A binder for this site on glutathione-dependent dehydroascorbate reductase, from flowering plants (Mesangiospermae), faces a mixed chemical problem. Small nonpolar patches and aromatic rings lie among basic and acidic side chains, so the binder must cover greasy surface while accommodating charged groups that would otherwise sit in water.

Target sequence: MAEVKLHGFWYSPFTMRVVWTLKLKGIPYENIEEDRYNKSPQLLEYNPVNKKTPVFVHGGKPLPESMIIVEYIDEIWPHNPLLPSDPYERARARFWVKYADDTVSAIAALRSSVEVEEREKATEKLWEHLRVVEEHCFGDEKKFFGGDNINIVDIAFGSIAKFLEIEEDVIQVKVLEAEKFPHLLSWFNNFKNVPVISENLPNHEKTVTTIKAIRQKALASS

Starting design, a 66-residue minibinder: MTLLELALEYARTRPEEFKRLYVDGEPEEGDSGEIVKAARALKRVELIFDDEEASRYIDRVRSALE

Here is the predicted structure of the unmutated complex.
């Protein structure tokens, strides 16, 4: 049997994408929990380009980049496909996956903010990103980005929405306001209630506490 | 415009000044407060985030400083 290992952080939204994908496919794997302050020699060898998680190891061959890993898993284990079969729908799915990743930068601006004005500007930029999703992704009253079932876009945005939910408690701001984003909130509730997703969400309070500690250490150093 | 957006803009338009502030951590008398704040915001992202998207953002800025 080919080796299947995942190097990651339990609190990372990008590691979560890979975990959810493996669980949805029913693929057993060995979890290698990394320490951000003392990364393993294997991780550094497997992803020398930027030395980040996640790294997926299949048959001794490493692959970094969460959404590249998700597509690879979907190709190797094609049952319960995450990528649409129709070429136009596949292209659209890839567009929205890219858009989800663009949203991470706006969340980064929020978490790194220290002054009220800085925080307000980061929030406004994030609202611009989220408004596009709210207005364009749920036009047929879809339960998921994938329609009746989650697909690759749901995996990408699910991690972003969870990351944002954590961020709101770390920074003490409200971004996903029900009056502004009713469809996104409805979608996120539906997503979190998918059994494989709900069983594989990190503990919210533990994640908030961990991220606060990381942020506090960084603020003390800068 | 967020401080991170300004960081990328300053890296492109005033690379020597931004490099000194962000890489070397050496503010000087006369530096505008905005470019100093942008450099410090980017440093906070570098220290807080250990994920693929934030790393790519940092790499974009570093590439602009070459």
């Amino acid at each position: 049997m080919a080796e299947v290992k995942l190097h990651g952080f339990w609190y990372s939204p990008f590691t979560m994408r890979v975990v959810w994908t493996l669980k949805l496919k029913g693929i057993p794997y060995e979890n290698i929990e990394e320490d951000r302050y003392n990364k393993s020699p294997q991780l550094l060898e497997y992803n020398p380009v930027n030395k980040k998680t996640p790294v997926f190891v299949h048959g001794g061959k490493p692959l970094p980049e969460s959404m590249i890993i998700v597509e690879y898993i979907d190709e190797i284990w094609p049952h319960n496909p995450l990528l649409p079969s129709d070429p136009y729908e596949r292209a659209r799915a890839r567009f929205w996956v890219k858009y989800a990743d663009d949203t991470v930068s706006a969340i980064a601006a929020l978490r790194s903010s220290v002054e009220v004005e800085e925080r307000e500007k980061a929030t406004e930029k994030l609202w611009e990103h989220l408004r596009v999703v709210e207005e364009h992704c749920f036009g047929d009253e879809k339960k998921f980005f994938g329609g009746d079932n989650i697909n690759i876009v749901d995996i990408a945005f699910g991690s972003i929405a969870k990351f944002l939910e954590i961020e709101e408690d770390v920074i003490q701001v409200k971004v996903l306001e029900a009056e502004k984003f009713p469809h996104l909130l409805s979608w996120f509730n539906n997503f979190k209630n998918v059994p494989v997703i709900s069983e594989n969400l990190p503990n919210h309070e533990k994640t908030v506490t961990t991220i606060k500690a990381i942020r506090q250490k960084a603020l003390a150093s800068s | 415009m967020t401080l991170l957006e300004l960081a990328l803009e300053y890296a492109r338009t005033r690379p020597e000044e931004f490099k000194r502030l962000y890489v070397d951590g050496e503010p000087e008398e006369g530096d505008s407060g905005e470019i100093v704040k942008a450099a410090r915001a980017l440093k906070r992202v570098e220290l807080i985030f250990d994920d693929e998207e934030a790393s790519r953002y940092i790499d974009r800025v570093r590439s602009a400083l070459e």

All structures and binding effects here are computed, and only experiments could confirm them. Each mutant is made from the best design so far and compared with it, and substitutions always refer to the binder.

## Mutant 1: positions 47 and 58

What does p.Leu47Glu/p.Ile58Val do in helices 3 and 4?

Prediction: Computed binding stays about level, so the starting design stands. Binder Leu47 lies against target Ala218 and Ser221. Glutamate keeps the alanine contact, loses the serine and adds a backbone hydrogen bond to target Arg36, perhaps an even trade. Neither residue at binder position 58 touches the target consistently.

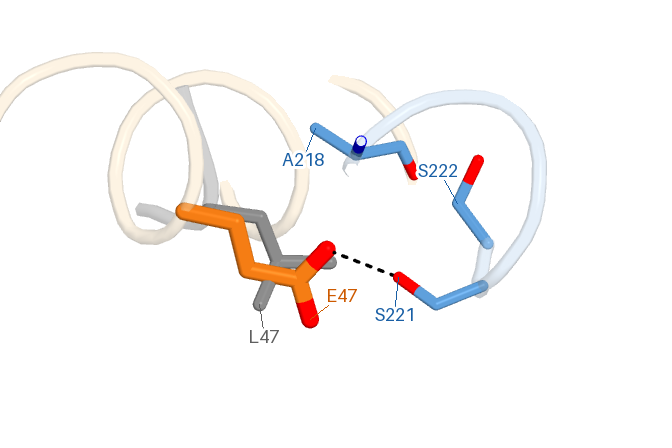
The p.Leu47Glu site, with the old side chain in gray, the new one in orange and target Ala218, Ser221 and Ser222 in blue. Only one of the repeated predictions is pictured each time, with dashes for its possible hydrogen bonds; the discussion ignores those that don't recur across predictions.

## Mutant 2: position 44

How does an aromatic ring in helix 3, p.Arg44Tyr, fare?

Prediction: It is expected to hurt and is dropped. Binder Arg44 forms a salt bridge with target Glu118, hydrogen-bonds to the backbone of Ser112 and rests on Val114 and Leu219. The mutant cannot be placed reliably, so its contacts are unknown. Tyrosine plausibly lacks the charge and flexible reach this spot favors.

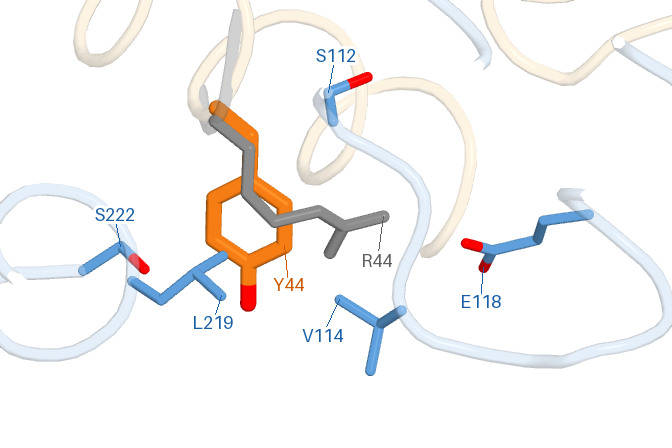
Substitution p.Arg44Tyr near target Ser112, Val114, Glu118 and Leu219.

## Mutant 3: positions 44 and 49

What follows from shrinking one side chain and enlarging another with p.Arg44Thr/p.Phe49Trp?

Prediction: Computed binding goes down, and neither substitution is kept. Binder Phe49, in the loop after helix 3, sits against target Ala108, Arg111 and Phe163. No dependable arrangement emerges for the mutant. Threonine may be too short to replace arginine, or tryptophan may crowd its site, but the effects cannot be separated.

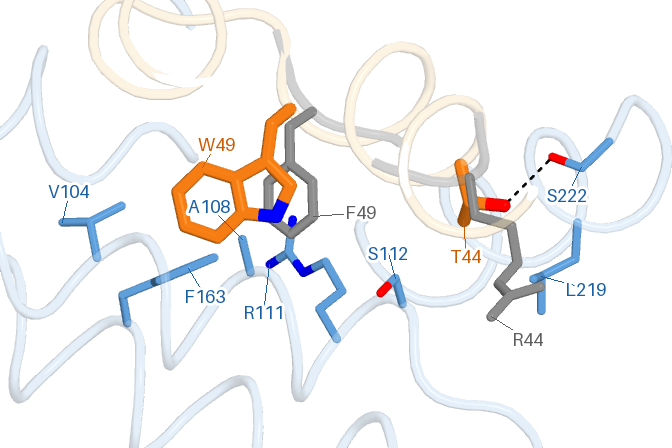
Substitutions p.Arg44Thr/p.Phe49Trp with target Ala108, Arg111, Ser112, Phe163 and Leu219.

## Mutant 4: position 50

Does a longer acid in that loop, p.Asp50Glu, matter?

Prediction: The modelled interface is about as good as before, and aspartate stays. Either acid contacts target Phe9 and Arg36 and pairs with Lys39. Glutamate exchanges a salt bridge to target Lys52 for one to Arg36, suggesting that this basic cluster offers alternative partners.

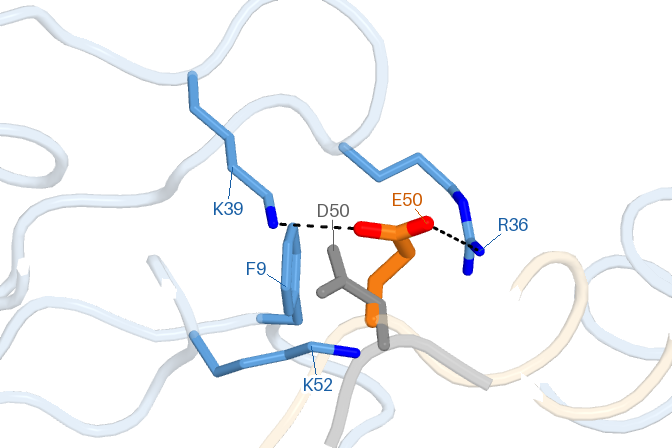
Substitution p.Asp50Glu among target Phe9, Arg36, Lys39 and Lys52.

## Mutant 5: position 48

What happens when p.Ile48Met removes a branch at the end of helix 3?

Prediction: Computed binding goes up, making this the best design so far. Methionine retains isoleucine's contacts with target Arg36, Arg111, Ser112, Arg215 and Ala218. It also reaches target Leu219 and adds a backbone hydrogen bond to Arg111. A longer, more flexible nonpolar chain probably fits better between these target helices.

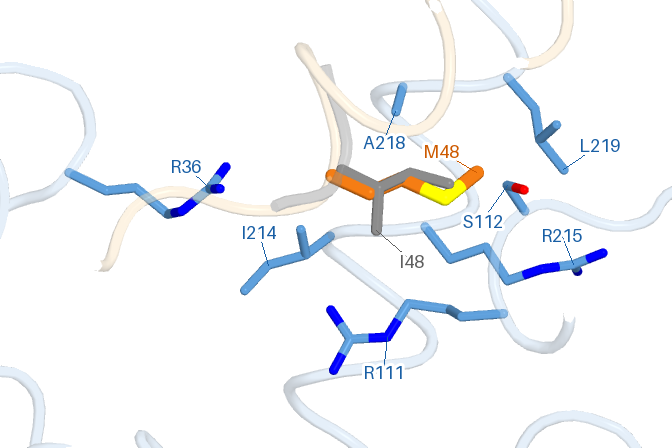
Substitution p.Ile48Met with target Arg111, Ser112, Arg215, Ala218 and Leu219.

## Mutant 6: position 44

What is the effect of a neutral amide, p.Arg44Gln?

Prediction: The modelled interface deteriorates, so arginine remains. Glutamine still touches target Leu219 and makes a hydrogen bond to Ser222, but gives up the Glu118 salt bridge, the Ser112 backbone bond and the Val114 contact. As with tyrosine and threonine, the likely shortfall is arginine's combination of length and charge.

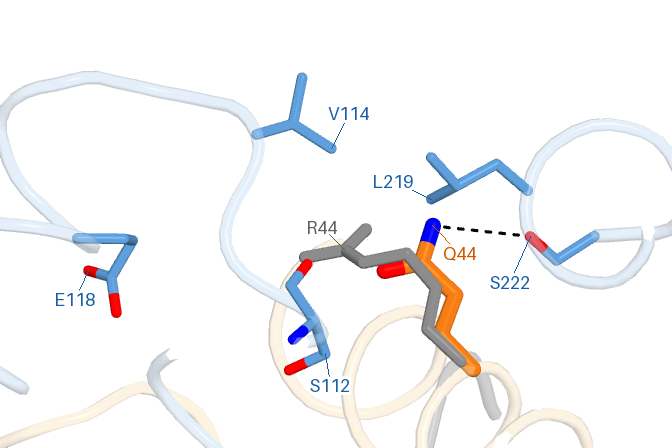
Substitution p.Arg44Gln beside target Ser112, Glu118, Leu219 and Ser222.

## Mutant 7: positions 5 and 43

How does the binder respond to p.Glu5Asn/p.Lys43Ala, which neutralizes residues in helices 1 and 3?

Prediction: Computed binding goes down sharply, and the pair is discarded. Binder Glu5 has a salt bridge to target Lys125, whereas binder Lys43 only grazes target Ser222. Losing the bridge is a reasonable suspect, but the mutant's placement is uncertain and neither substitution is tested alone.

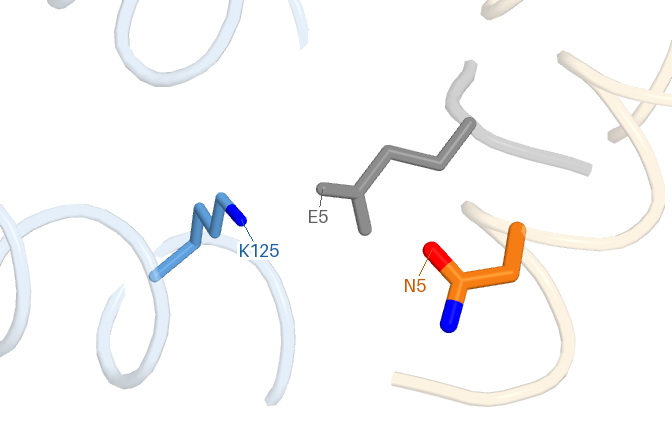
Substitution p.Glu5Asn near target Lys125, with the mutant overlaid on the earlier design's pose.

## Mutant 8: positions 2 and 4

What do aromatic rings near the amino terminus, p.Thr2Trp/p.Leu4Tyr, bring?

Prediction: Together they are expected to hurt, and are not kept. Binder Thr2 touches target Ala109, while tryptophan also spreads over Ser105, Ala106, Lys121 and Lys125. Tyrosine keeps leucine's contact with target Ala109, loses Ala108 and hydrogen-bonds to Ser112. Binder Glu5 no longer lies against target Lys125, so the added bulk may disturb the existing fit.

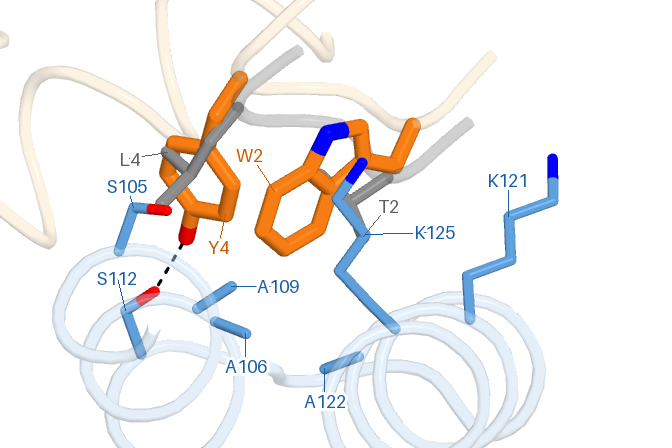
Substitutions p.Thr2Trp/p.Leu4Tyr with target Ser105, Ala109, Ser112, Lys121 and Lys125.

## Mutant 9: positions 47 and 50

What comes of adding a ring and removing a charge with p.Leu47Phe/p.Asp50Gln?

Prediction: The modelled interface deteriorates greatly, and the mutant is set aside. Glutamine replaces the salt bridges to target Lys39 and Lys52 with hydrogen bonding to Lys39. Phenylalanine shifts contact from target Ser221 and Ser222 to Ile214 and Lys217, while binder Met48 loses target Leu219 and its backbone bond to Arg111. Either the lost charge or the altered packing could be responsible.

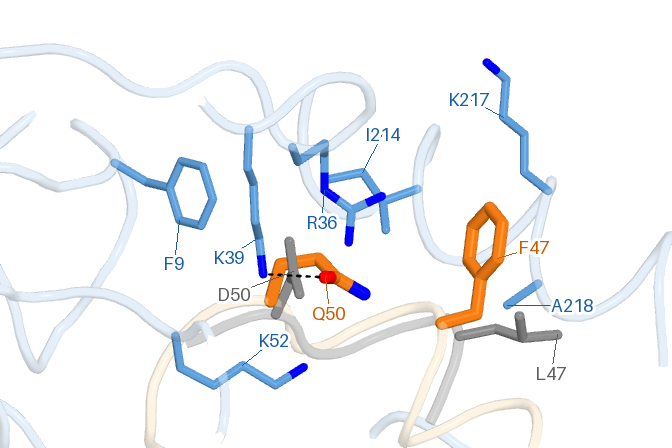
Substitutions p.Leu47Phe/p.Asp50Gln near target Lys39, Lys52, Ile214 and Lys217.

## Mutant 10: position 53

How does a nonpolar residue in helix 4, p.Glu53Leu, compare?

Prediction: Computed binding hardly moves, and leucine is not adopted. It keeps glutamate's contacts with target Phe14 and Val104 and adds Ala108. Binder Val45 meanwhile loses that same alanine, which may offset the gain.

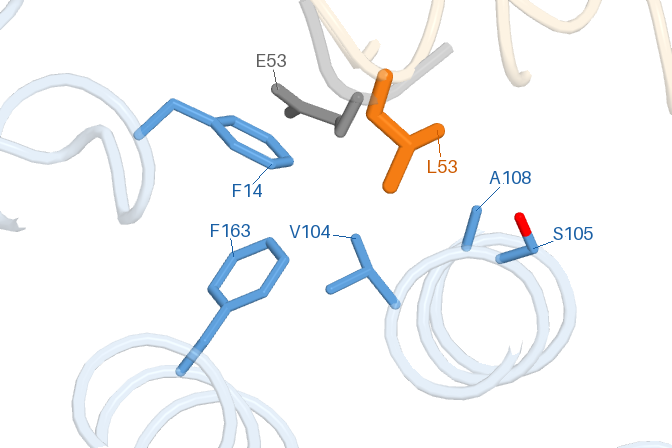
Substitution p.Glu53Leu beside target Phe14, Val104 and Ala108.

## Mutant 11: position 53

What about a shorter acid, p.Glu53Asp?

Prediction: It is expected to make little difference, so the best design so far is unchanged. Aspartate touches target Phe14 but no longer reaches Val104. That valine contact seems to contribute little from this position.

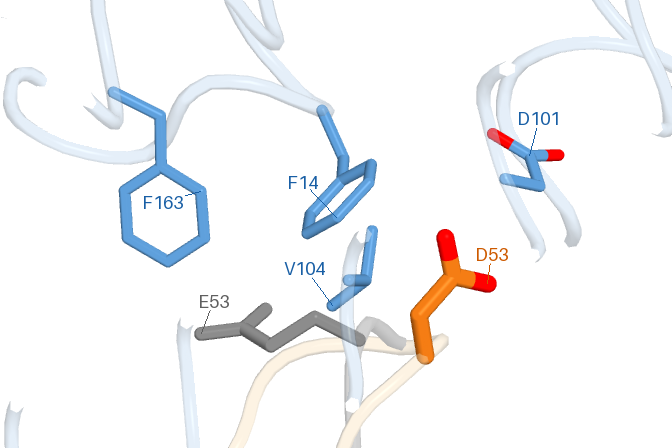
Substitution p.Glu53Asp with target Phe14, Asp101 and Val104.

## Mutant 12: positions 52 and 53

What happens when p.Glu52Thr/p.Glu53Ser puts small hydroxyl side chains at the start of helix 4?

Prediction: The modelled interface improves, and both substitutions carry forward. Binder Glu52 hydrogen-bonds to target Ser66 but sits near the like charges of Glu65 and Asp101. Threonine instead bonds to target Asn50 and pairs backbone to backbone with target Thr53. Binder Ser53 keeps contact with target Phe14, and binder Asp50 gains a hydrogen bond to target Tyr11 while losing its bridge to target Lys52. Relief of repulsion is a plausible cause, although neither substitution is isolated.

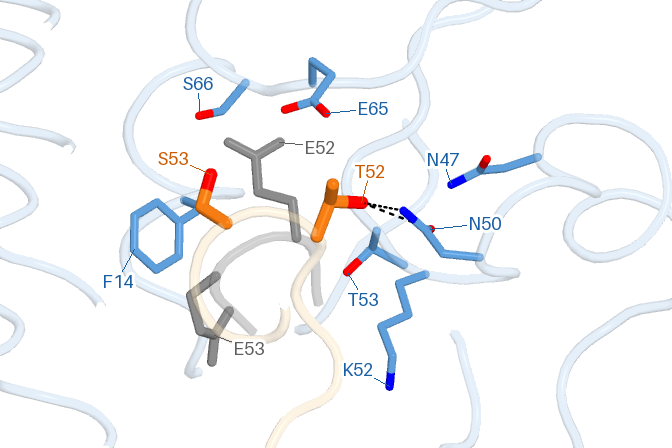
Substitutions p.Glu52Thr/p.Glu53Ser among target Phe14, Asn50, Thr53, Glu65 and Ser66.

## Mutant 13: position 64

Does extra bulk late in helix 4, p.Ala64Ile, register?

Prediction: Computed binding is essentially unchanged, and alanine stays. Neither side chain makes lasting contact with the target, which probably explains the indifference.

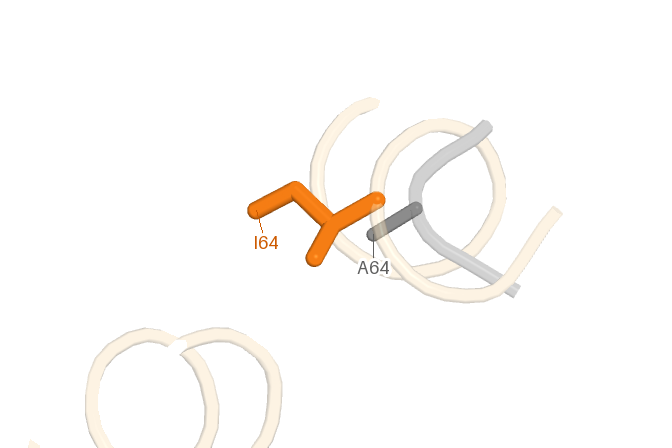
Substitution p.Ala64Ile, with no target residue near enough to draw.

## Mutant 14: positions 41 and 58

How does p.Ala41Thr/p.Ile58Val, in helices 3 and 4, turn out?

Prediction: The pair is expected to help and gives the new best design so far. Binder residue 41 only brushes target Ser112 and Glu118 before and after, and residue 58 still has no stable contact. Elsewhere, binder Thr2 reaches target Lys121, and binder Lys43 and Arg44 engage target Ser222. Arg44 also lets go of target Ser112 and Val114. These mixed shifts do not clearly explain the gain.

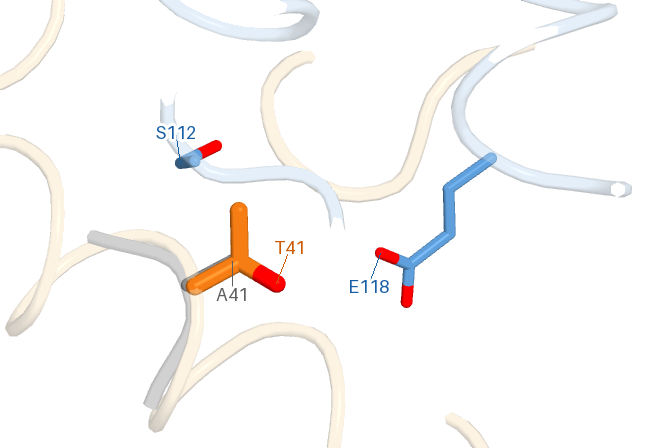
Substitution p.Ala41Thr near target Ser112 and Glu118.

## Mutant 15: positions 54 and 59

What does p.Ala54Met/p.Asp59Ala do within helix 4?

Prediction: Computed binding goes down, so both are dropped. Binder Ala54 skims target Phe14, Val104 and Ala108, whereas methionine presses against these and Phe163. Binder Ala59 loses aspartate's faint contact with target Asn50. The extra nonpolar contact might come with crowding, but the contacts alone do not account for the result.

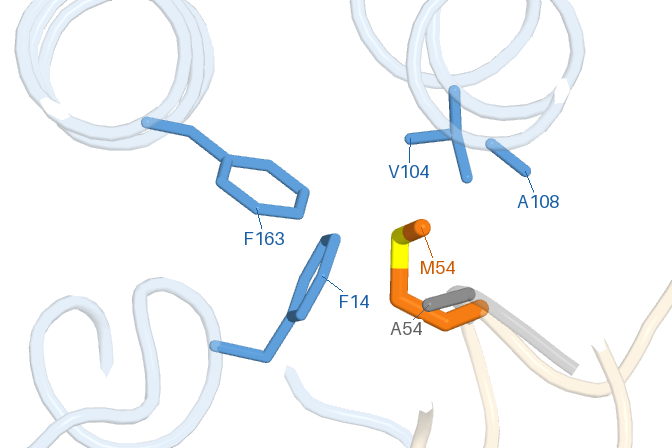
Substitution p.Ala54Met with target Phe14, Val104, Ala108 and Phe163.

## Mutant 16: positions 4 and 54

How do the branched side chains of p.Leu4Val/p.Ala54Leu fare?

Prediction: They are expected to hurt badly and are not retained. Valine touches target Ala109 as leucine does. Binder Leu54 meets target Phe14, Val104 and Phe163, but backbone hydrogen bonding is lost from binder Met48 to target Arg111, and partly from binder Asp50 to target Thr53. Bulk at 54 may displace the neighboring loop, though valine could share the blame.

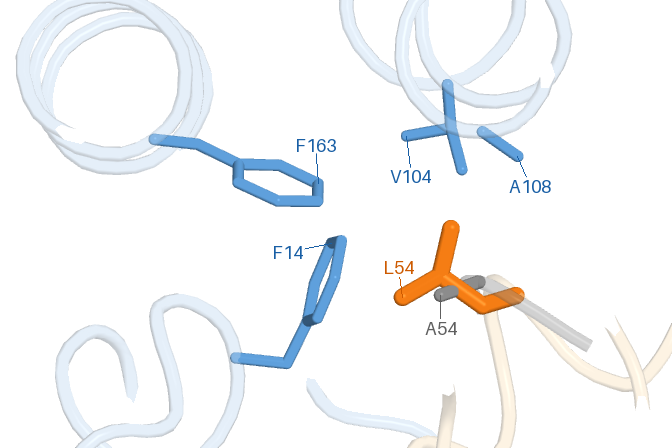
Substitution p.Ala54Leu beside target Phe14, Val104 and Phe163.

## Mutant 17: positions 5 and 55

What results from reversing a charge and removing a hydroxyl with p.Glu5Arg/p.Ser55Ala?

Prediction: The modelled interface deteriorates, and the mutant is left behind. Binder Arg5 loses glutamate's salt bridge to target Lys125 and finds no regular partner, consistent with repulsion between positive charges. Binder Ala55 still touches target Lys52 but lacks serine's hydrogen bond to it. Both losses may contribute.

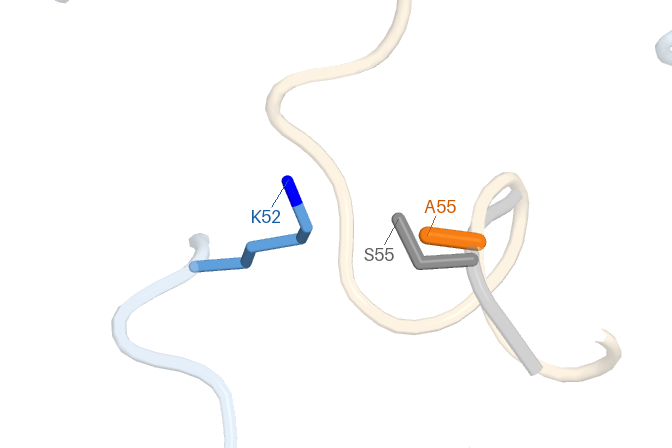
Substitution p.Ser55Ala next to target Lys52.

## Mutant 18: positions 50 and 52

What do the glutamates of p.Asp50Glu/p.Thr52Glu do in this background?

Prediction: Computed binding goes down, and neither is kept. Binder Glu50 bridges to target Lys39 and Lys52 instead of Arg36, and loses aspartate's backbone bonding to target Thr53. Binder Glu52 trades threonine's hydrogen bond with target Asn50 for bonding to Ser66, and again approaches Glu65 and Asp101. Since p.Asp50Glu alone is neutral in the starting design, renewed repulsion is the likelier cause, though the loop's contacts have changed since then.

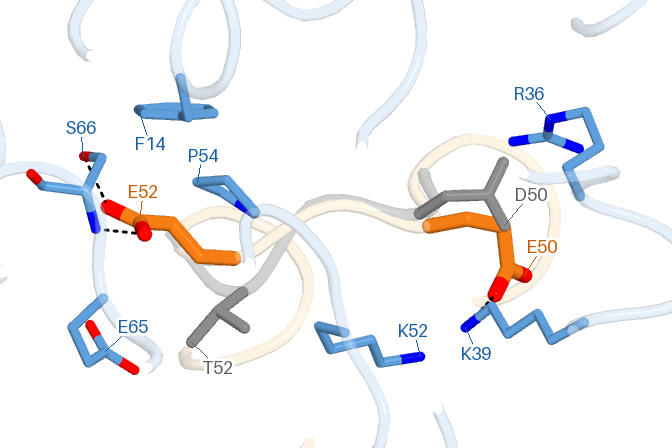
Substitutions p.Asp50Glu/p.Thr52Glu among target Arg36, Lys39, Lys52, Glu65 and Ser66.

## The overall best design

Mutant 14 is the overall best, with computed binding far above that of the starting design. It carries p.Ala41Thr/p.Ile48Met/p.Glu52Thr/p.Glu53Ser/p.Ile58Val, and its interface is predicted with confidence.

Final sequence: MTLLELALEYARTRPEEFKRLYVDGEPEEGDSGEIVKAARTLKRVELMFDDTSASRYVDRVRSALE

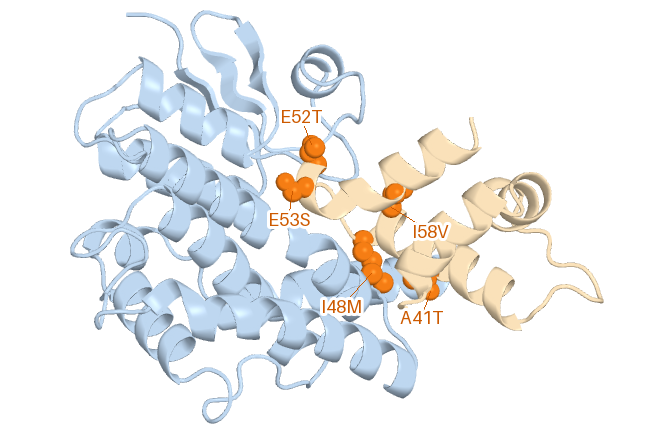
The final complex, with the target in pale blue, the binder in pale orange and side chains that differ from the start as orange spheres.

## What this target wants

The predictions favor a nonpolar center, with flexible Met48 of the binder against target Arg111, Ser112, Arg215, Ala218 and Leu219, and binder Phe49 against target Ala108, Arg111 and Phe163. Beside it, arginine is preferred at binder position 44 over every replacement tried, although its final partners are target Leu219 and Ser222.

Around that center, the models favor matched polar groups: an acid at binder position 5 for target Lys125, an acid at 50 for the basic cluster around target Arg36, and serine at 55 for target Lys52. Small neutral hydroxyl residues suit binder positions 52 and 53 as a pair, with backbone hydrogen bonds from positions 50 and 52 to target Thr53.

The predictions argue against an acid at binder position 52, near target Glu65 and Asp101, and against removing the acids at 5 and 50. They also disfavor large side chains at 54 and aromatic rings at 2 and 4 together. These cautions all come from paired substitutions, so they are less certain than the preferences at 44 and 48.